Q: Which surface of the target does this antibody cover?

A: The target is a putative gamma-glutamylcyclotransferase from Leotiomycetes. The antibody's variable domains cover a patch of helices, a threonine-bearing loop and neighboring strands, where aromatic side chains mix with charged ones. None of these binders has been made or assayed, so all structures and binding effects are predictions.

Q: Here is the target: MDSFSGSSSAAKIVDDDNKKQIYSPPTGKPPSDHKANRNIMLEKFQANAKPSLGQYTYIPKPFFFYGSLTDPQRLQEVLQLPTPPALKPARVKSYKIMLWGQYPALVDGPTNSYVDGMACVVETEKQQEMLEHYETTVYSVEGIRITIEGEEVAGRTFMWAGDPTELMGGTWSLEEWENGVEEEMASHFRALED

And the starting heavy and light chains: VH: QVQLKESGPGLVAPSQSLSITCTVSGFSLSLSLVHWVRQPPGKGLEWLGIIMIPGPTLYDSALMSRLSISKDNSKSQVFLKMNSLQSTDTAMYYCASSVLTPEELENYWGQGTLVTVSA VL: DVLMTQTPLSLPVSLGDQASISCRSSQIPQHKNQKNYLEWYLQKPGQSPKLLIYKVSNRASGVPDRFSGSGSGTDFTLKISGVEAEDLGVYYCFQELGTKYTFGGGTQLEIK

Co-folded model of the target and the binder:
């Protein structure tokens, strides 16, 4: 009767010792109807449903990006598009960025805070699934209000869904992330040179 | 067609290091997660770690001090290194990947490579 | 650390039987919206594992509809309605809980 303790470690960048973390409180969205089960059923339906349902169609929505997917070429690659998508400058209010290693994580922030990023419409449910695969299980798709060109619209974003104690304070930029990735890869290859 | 193939040393002495290469063909490594998994003879599957698209590398917490996973997208190769081998590290070593395409989720495993740690 | 307890260790069946395999995790999601995904794999003798079920209940490409997965929280079940000879082998559950990845101990499905 063997037990497999295939325990996984906390997410780490190679050679990273970022144990300092700032807990963010979870976002509580109250149910909007008379049955407490409706949100649970929708989440299970979306998580388990295939496009084979026929009568339910995906409604295209703007997605707010604030990390590596603000690079149009990377977003093109992930979505397997023939040309880079047109991203527009965008902002979300009452959120802040925390860091998971070198990766940004969107969490609840004070009422007067905001995060600047980029937005584009995700046209199909399959495209959303491809983004979810890229972001993995530590982020979840959540509804959000996005300001694009001065107009506030309903949209979606990837919000932190991992362990809040793994998050640390700091700022993130695409340029810094690209430089840090290059340094990490160089250090990683040097460590393999036995 | 899609293929993952592990290439390792076969027989390794105790206290030495293990290096295994997973060579990928038929899909883009830059769009794929790769897991490393091992299976000691006659025993179950043990997860070792994952390297993501472009993303963090994660390891089994008990083994992380001895493990290193890296990749080279241009060569379509993923590398596993494990230091300080002991006989209990004798196992079949696999690389595995899931690829989400517009059509379906595809999951692929290499055939595995046996590594025996013996004097 | 997460432990995945898989039962039974051995499941003898006759062809055409219904089979049920359980997997229990030592840990539940600890944070709102934390993802908790479970996969099922079949490993036939001398072969690499093959994915059957992902995200608890979704069948992988090419997997017959006699396989169904269910569960939530800490308890997950794989059911096989009408076991066929090609279904024999060792079944593993595999949990993805945030950044933790854990295989169960395996269940041998074999002929009585």
């Amino acid at each position: 009767m063997d037990s497999f303790s295939g325990s996984s470690s906390a997410a780490k960048i190679v050679d990273d010792d970022n144990k300092k973390q700032i807990y963010s409180p979870p976002t509580g969205k109250p149910p909007s109807d008379h049955k407490a089960n409706r949100n649970i059923m929708l989440e299970k339906f979306q998580a388990n449903a295939k496009p084979s349902l026929g009568q339910y169609t995906y409604i295209p929505k703007p997605f707010f990006f604030y990390g590596s997917l603000t690079d149009p070429q990377r977003l093109q690659e992930v979505l397997q598009l023939p040309t880079p998508p047109a991203l527009k400058p965008a902002r979300v209010k009452s959120y802040k960025i925390m860091l998971w290693g070198q990766y940004p994580a969107l969490v609840d922030g004070p009422t007067n805070s905001y995060v600047d990023g980029m937005a584009c419409v995700v046209e199909t449910e399959k495209q959303q699934e491809m983004l979810e695969h890229y972001e993995t299980t530590v982020y979840s798709v959540e509804g959000i209000r996005i300001t694009i060109e001065g107009e506030e619209v309903a949209g979606r974003t990837f919000m932190w869904a991992g362990d809040p104690t793994e998050l640390m304070g700091g700022t993130w930029s695409l340029e810094e992330w690209e430089n840090g990735v290059e340094e990490e890869m160089a250090s990683h290859f040097r460590a393999l040179e036995d | 067609q899609v293929q993952l193939k592990e290439s390792g040393p076969g027989l390794v002495a105790p206290s030495q290091s293990l290096s295994i290469t997973c060579t990928v063909s038929g899909f883009s490594l830059s769009l794929s997660l790769v897991h490393w998994v091992r299976q000691p003879p006659g025993k179950g599957l043990e997860w070792l770690g994952i390297i993501m698209i472009p993303g963090p590398t994660l390891y089994d917490s008990a083994l992380m001090s001895r493990l290193s996973i890296s990749k080279d997208n241009s060569k379509s190769q993923v590398f596993l290194k494990m230091n300080s081998l002991q006989s209990t590290d004798t196992a079949m070593y696999y690389c595995a990947s899931s690829v989400l395409t517009p059509e379906e989720l595809e999951n692929y495993w290499g055939q595995g490579t046996l590594v025996t740690v013996s004097a | 650390d997460v432990l995945m307890t898989q039962t039974p260790l051995s499941l003898p069946v006759s062809l055409g039987d219904q089979a049920s395999i359980s997997c229990r995790s030592s840990q539940i999601p600890q944070h709102k919206n934390q993802k908790n995904y479970l996969e099922w794999y079949l490993q036939k003798p001398g072969q690499s594992p093959k994915l059957l079920i992902y995200k608890v209940s979704n069948r992988a490409s090419g997997v017959p509809d006699r396989f169904s997965g269910s569960g939530s929280g800490t308890d997950f079940t794989l059911k096989i309605s009408g076991v066929e000879a090609e279904d024999l082998g060792v079944y593993y559950c595999f949990q993805e809980l945030g950044t933790k990845y854990t295989f169960g101990g395996g269940t041998q499905l074999e002929i009585k």

How do they meet?

A: Heavy CDR-H2 lies against the target's W100, Y103 and Y134, and CDR-H3 against the helix from K126 to H133. The light loops gather around T137 and reach E142. Numbering is sequential along each chain. Residues marked heavy or light are the binder's, and the rest are the target's. Each variant is compared with the reference, the best design so far.

Q: What does heavy P102Y do in CDR-H3?

A: It comes out level in the prediction. Proline rests on M130, while tyrosine also reaches K126 and hydrogen-bonds to the L79 backbone. The pose shifts, and the added contacts bring no net gain.

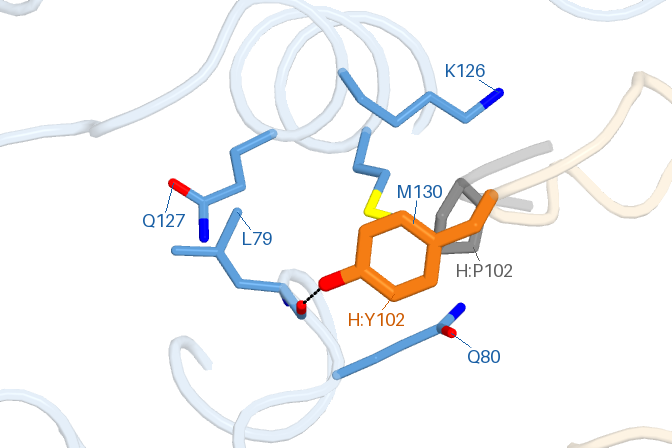
Heavy P102Y near L79, K126 and M130, with the old side chain gray, the new one orange and target residues blue. Each close-up shows one of several predicted models, with close polar atoms joined by dashes; the text counts only contacts that most of the models share.

Q: And heavy T57I in CDR-H2?

A: Predicted affinity is about the same. Neither residue holds a steady contact, so the extra hydrophobic surface probably has nothing to settle against.

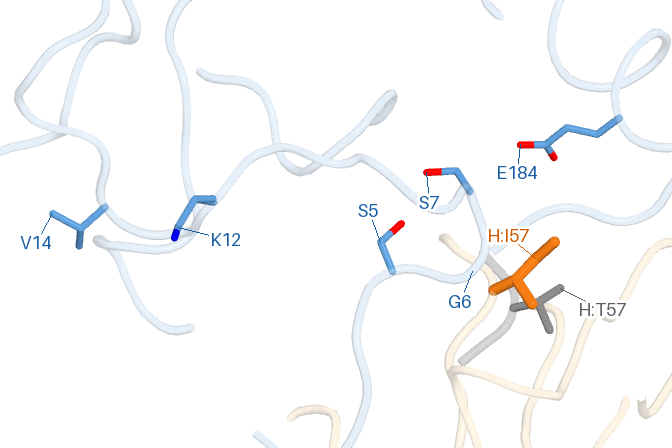
Heavy T57I with the target's K12, V14 and E184.

Q: What about light E96M in CDR-L3?

A: It is expected to enhance affinity and becomes the reference. Glutamate packs against T137, which methionine only grazes, so direct contact does not explain the gain. Removing a charge may let the loops settle differently. In the shifted pose, heavy L33 meets H133, the heavy L100 backbone bonds to Q80, and light Q34 bonds to the A161 backbone. Light K35 leaves T137, and light T99 leaves W100.

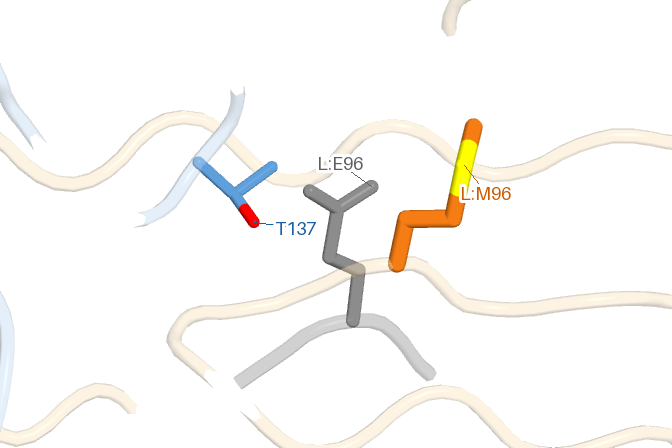
Light E96M beside T137.

Q: With that methionine in place, how does light Q30P fare in CDR-L1?

A: The prediction is a tie. Glutamine only brushes D163, and proline has no lasting contact, suggesting that this position contributes little directly.

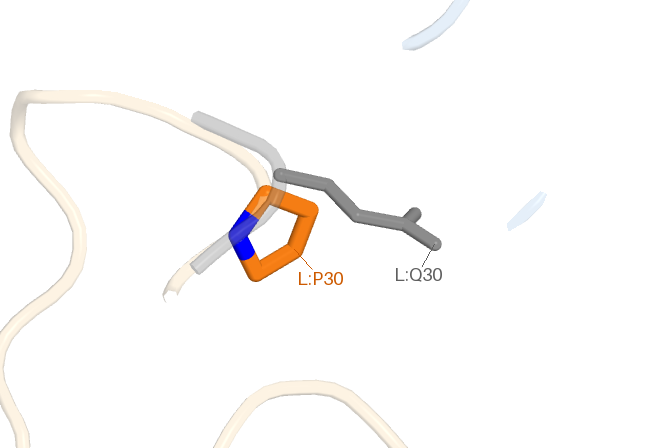
Light Q30P, with the old binder overlaid on the new pose.

Q: What happens with heavy P102D?

A: No real change in affinity is expected. Aspartate gives up proline's packing on M130 and merely skims Q80, K126 and M130. New contacts elsewhere, including heavy L58 on V138, may compensate.

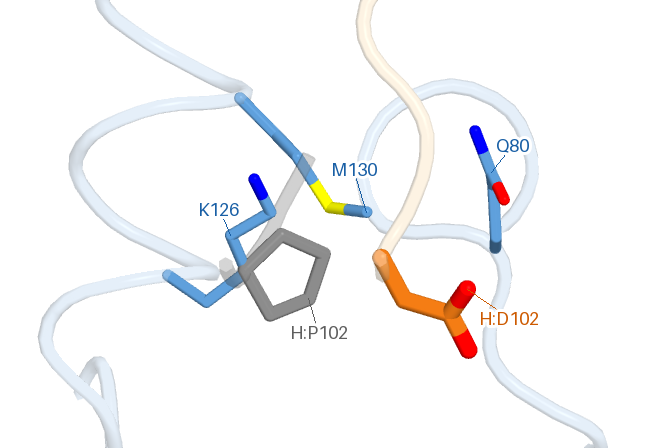
Heavy P102D near Q80, K126 and M130.

Q: And heavy S98T, also in CDR-H3?

A: It draws even in the prediction. Both residues bond to H133 through their backbone. Threonine's extra methyl group allows packing there too, but heavy P54 loses W177 as the pose moves, perhaps canceling the benefit.

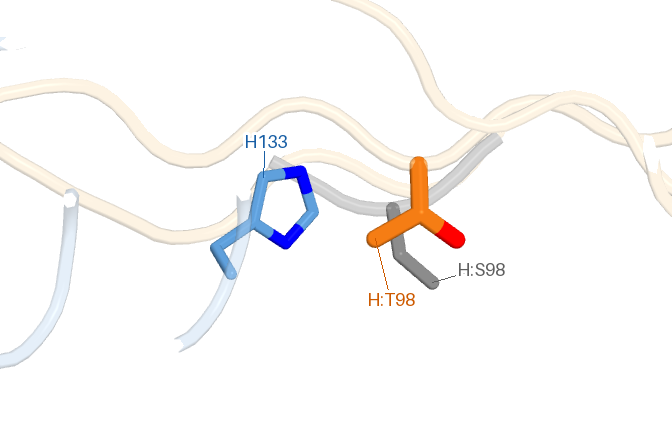
Heavy S98T beside H133.

Q: How about heavy M52T in CDR-H2?

A: Modelled affinity holds steady. The shorter threonine still packs on T136, so that contact apparently needs no long side chain. Heavy L33 slips off T136, while light Y101 gains packing on T137.

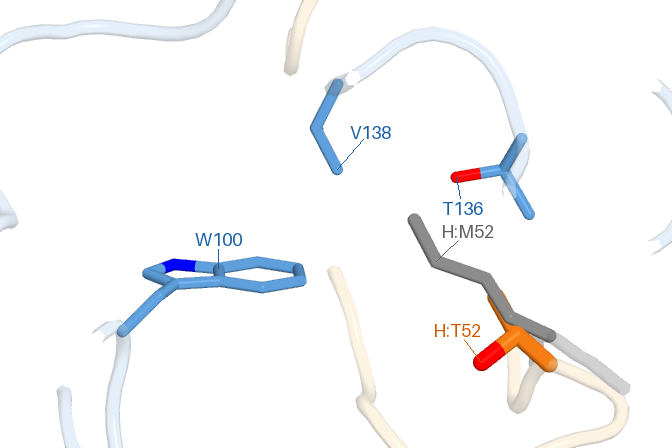
Heavy M52T near W100, T136 and V138.

Q: What does heavy P102E do?

A: It comes out neither ahead nor behind in the prediction. Glutamate lies against K126 and M130, without forming a salt bridge to the lysine. With proline, tyrosine and both acids faring alike, this position seems tolerant.

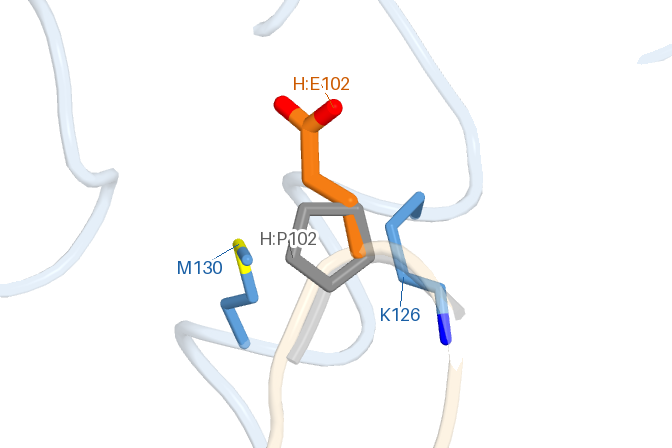
Heavy P102E near K126 and M130, with the old binder overlaid on the new pose.

Q: And light Y101R in CDR-L3?

A: That change is expected to reduce affinity. Arginine keeps tyrosine's hydrogen bond to T137, but the pose shifts. Light H31 gains bonds to the T137 and Y139 backbones, while light N33 loses E142 and light Q34 loses A161. Trading a ring for a flexible, charged side chain may disturb how the light loops sit.

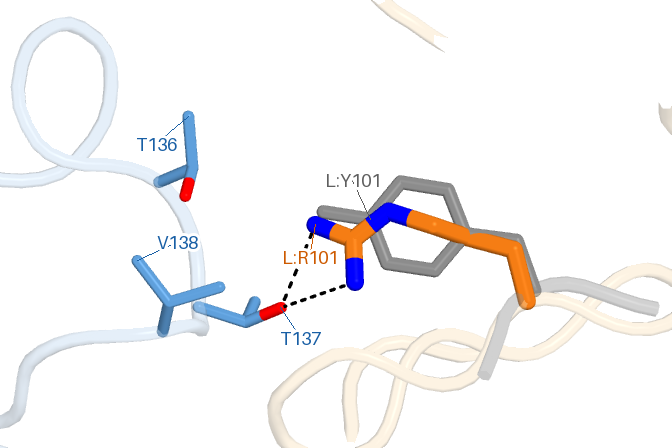
Light Y101R near T136, T137 and V138.

Q: What comes of light K32Y in CDR-L1?

A: The prediction leaves it alongside the reference. Lysine has no steady partner, whereas tyrosine rests on R38. Aromatic rings often pair well with arginine, but this contact outside the main patch seems to add little.

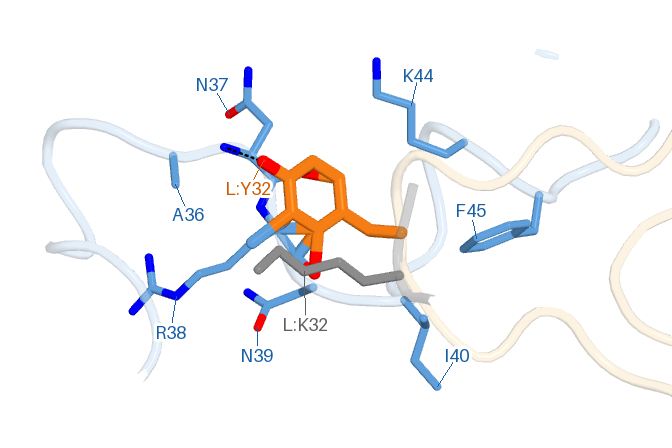
Light K32Y near N37, R38 and N39, with the old binder overlaid on the new pose.

Q: And light L97F in CDR-L3?

A: Expected affinity is essentially unchanged. Leucine and phenylalanine both make only glancing contact with T137, so the larger ring finds little to cover. Elsewhere, heavy M52 gains W100 and heavy L100 loses its bond to Q80.

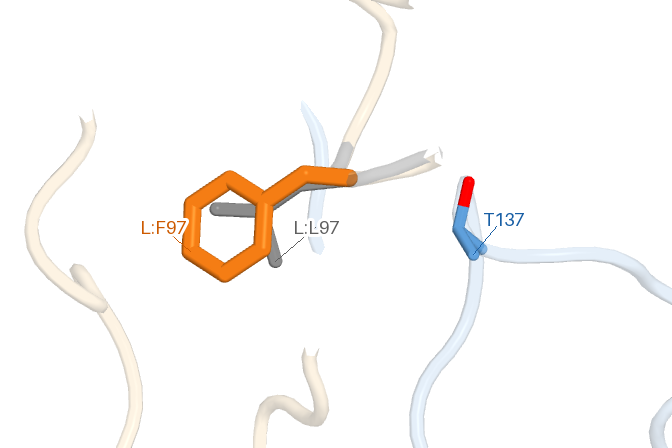
Light L97F beside T137, with the old binder overlaid on the new pose.

Q: How does light Y37R fare in CDR-L1?

A: It matches the reference in the prediction. Tyrosine packs on T137. Arginine keeps that contact, adds T136, and hydrogen-bonds to the E132 and T136 backbones. The cost of stripping water from a charged group may offset those bonds.

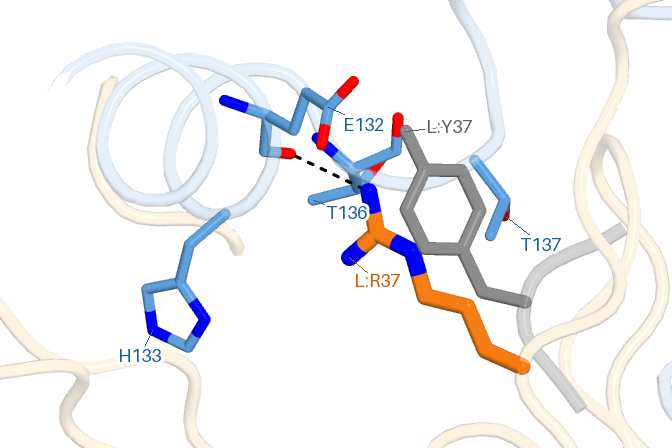
Light Y37R near E132, H133, T136 and T137.

Q: What about light N33Q in the same loop?

A: Predicted binding stays much as it is. Asparagine both packs against E142 and hydrogen-bonds to it, while the longer glutamine only packs. That bond alone therefore seems dispensable.

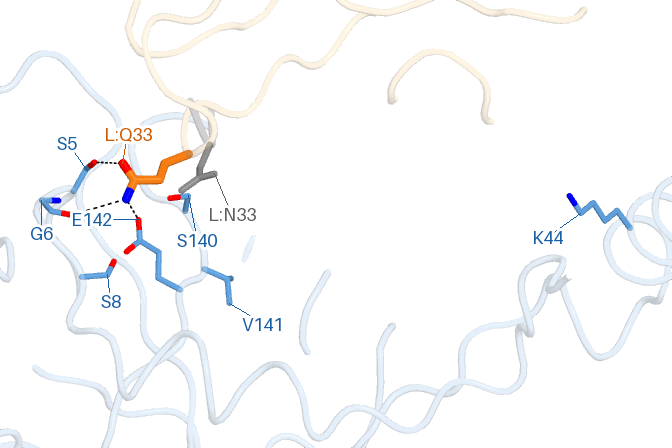
Light N33Q near S140, V141 and E142.

Q: And heavy P56A in CDR-H2?

A: It comes out ahead in the prediction and becomes the reference, retaining light E96M. Alanine keeps proline's packing on W100 and Y103 and adds a backbone hydrogen bond to Y103. Heavy G55 also bonds to Y103, heavy P54 packs on it, and heavy M52 reaches W100. Removing the proline ring frees a backbone NH and relaxes the loop, which plausibly improves its fit against these aromatics.

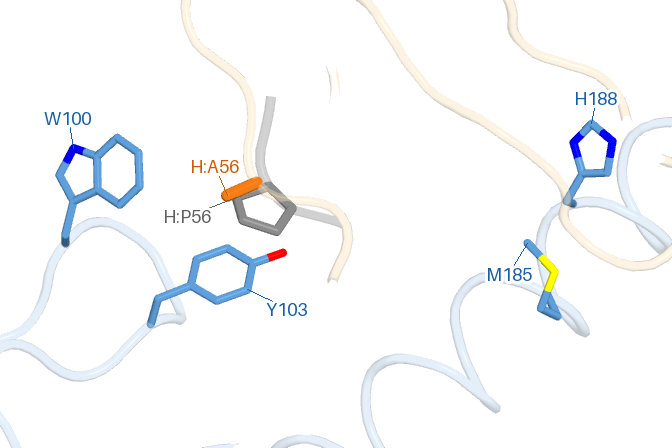
Heavy P56A near W100, Y103, M185 and H188.

Q: What does heavy L100I do in CDR-H3?

A: It is expected to enhance affinity, so it is carried forward too. Leucine packs on E129, M130 and H133. Isoleucine keeps these, adds K126 and restores the backbone bond to Q80, which had lapsed. Heavy S98 gains a side-chain bond to H133, though heavy G55 loses its bond to Y103. Branching nearer the backbone may suit the shape of this helix face.

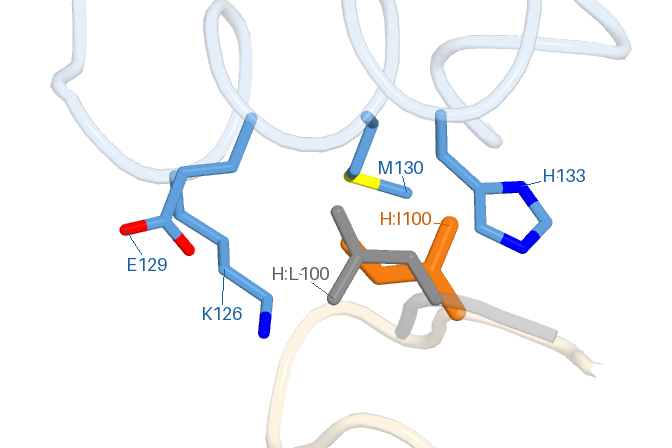
Heavy L100I against K126, E129, M130 and H133, with the old binder overlaid on the new pose.

Q: Which design is best overall?

A: The one combining light E96M, heavy P56A and heavy L100I. It comes out far ahead of the start in the prediction, with a confidently modelled interface.

Its sequences are: VH: QVQLKESGPGLVAPSQSLSITCTVSGFSLSLSLVHWVRQPPGKGLEWLGIIMIPGATLYDSALMSRLSISKDNSKSQVFLKMNSLQSTDTAMYYCASSVITPEELENYWGQGTLVTVSA VL: DVLMTQTPLSLPVSLGDQASISCRSSQIPQHKNQKNYLEWYLQKPGQSPKLLIYKVSNRASGVPDRFSGSGSGTDFTLKISGVEAEDLGVYYCFQMLGTKYTFGGGTQLEIK

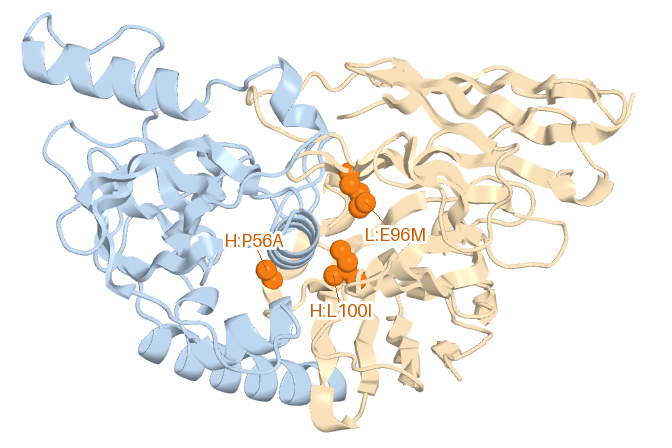
The final complex, with the target pale blue, the binder pale orange and the changed side chains as orange spheres.

Q: So what does this target want from a binder?

A: The predictions favor a snug, largely nonpolar CDR-H2 against W100, Y103 and Y134, with alanine at heavy 56 and a backbone able to bond to Y103. On the helix from K126 to H133, they favor branched, hydrophobic isoleucine at heavy 100, supported by hydrogen bonds from heavy S98 and T101.

Around T137, they favor uncharged methionine at light 96 and tyrosine at light 101. Polar light residues complete the modelled interface: H31 and N33 bond to E142, while K35 and K55 form salt bridges with E132 and E129, though the variants do not establish a need for those lysines.

The predictions argue against arginine at light 101, and against keeping glutamate at light 96 or proline at heavy 56. They give no reward for the added bulk tried at heavy 57 and 102 or light 32 and 97, nor for arginine's extra bonds at light 37. What they seem to favor is a change that helps whole loops settle onto the target.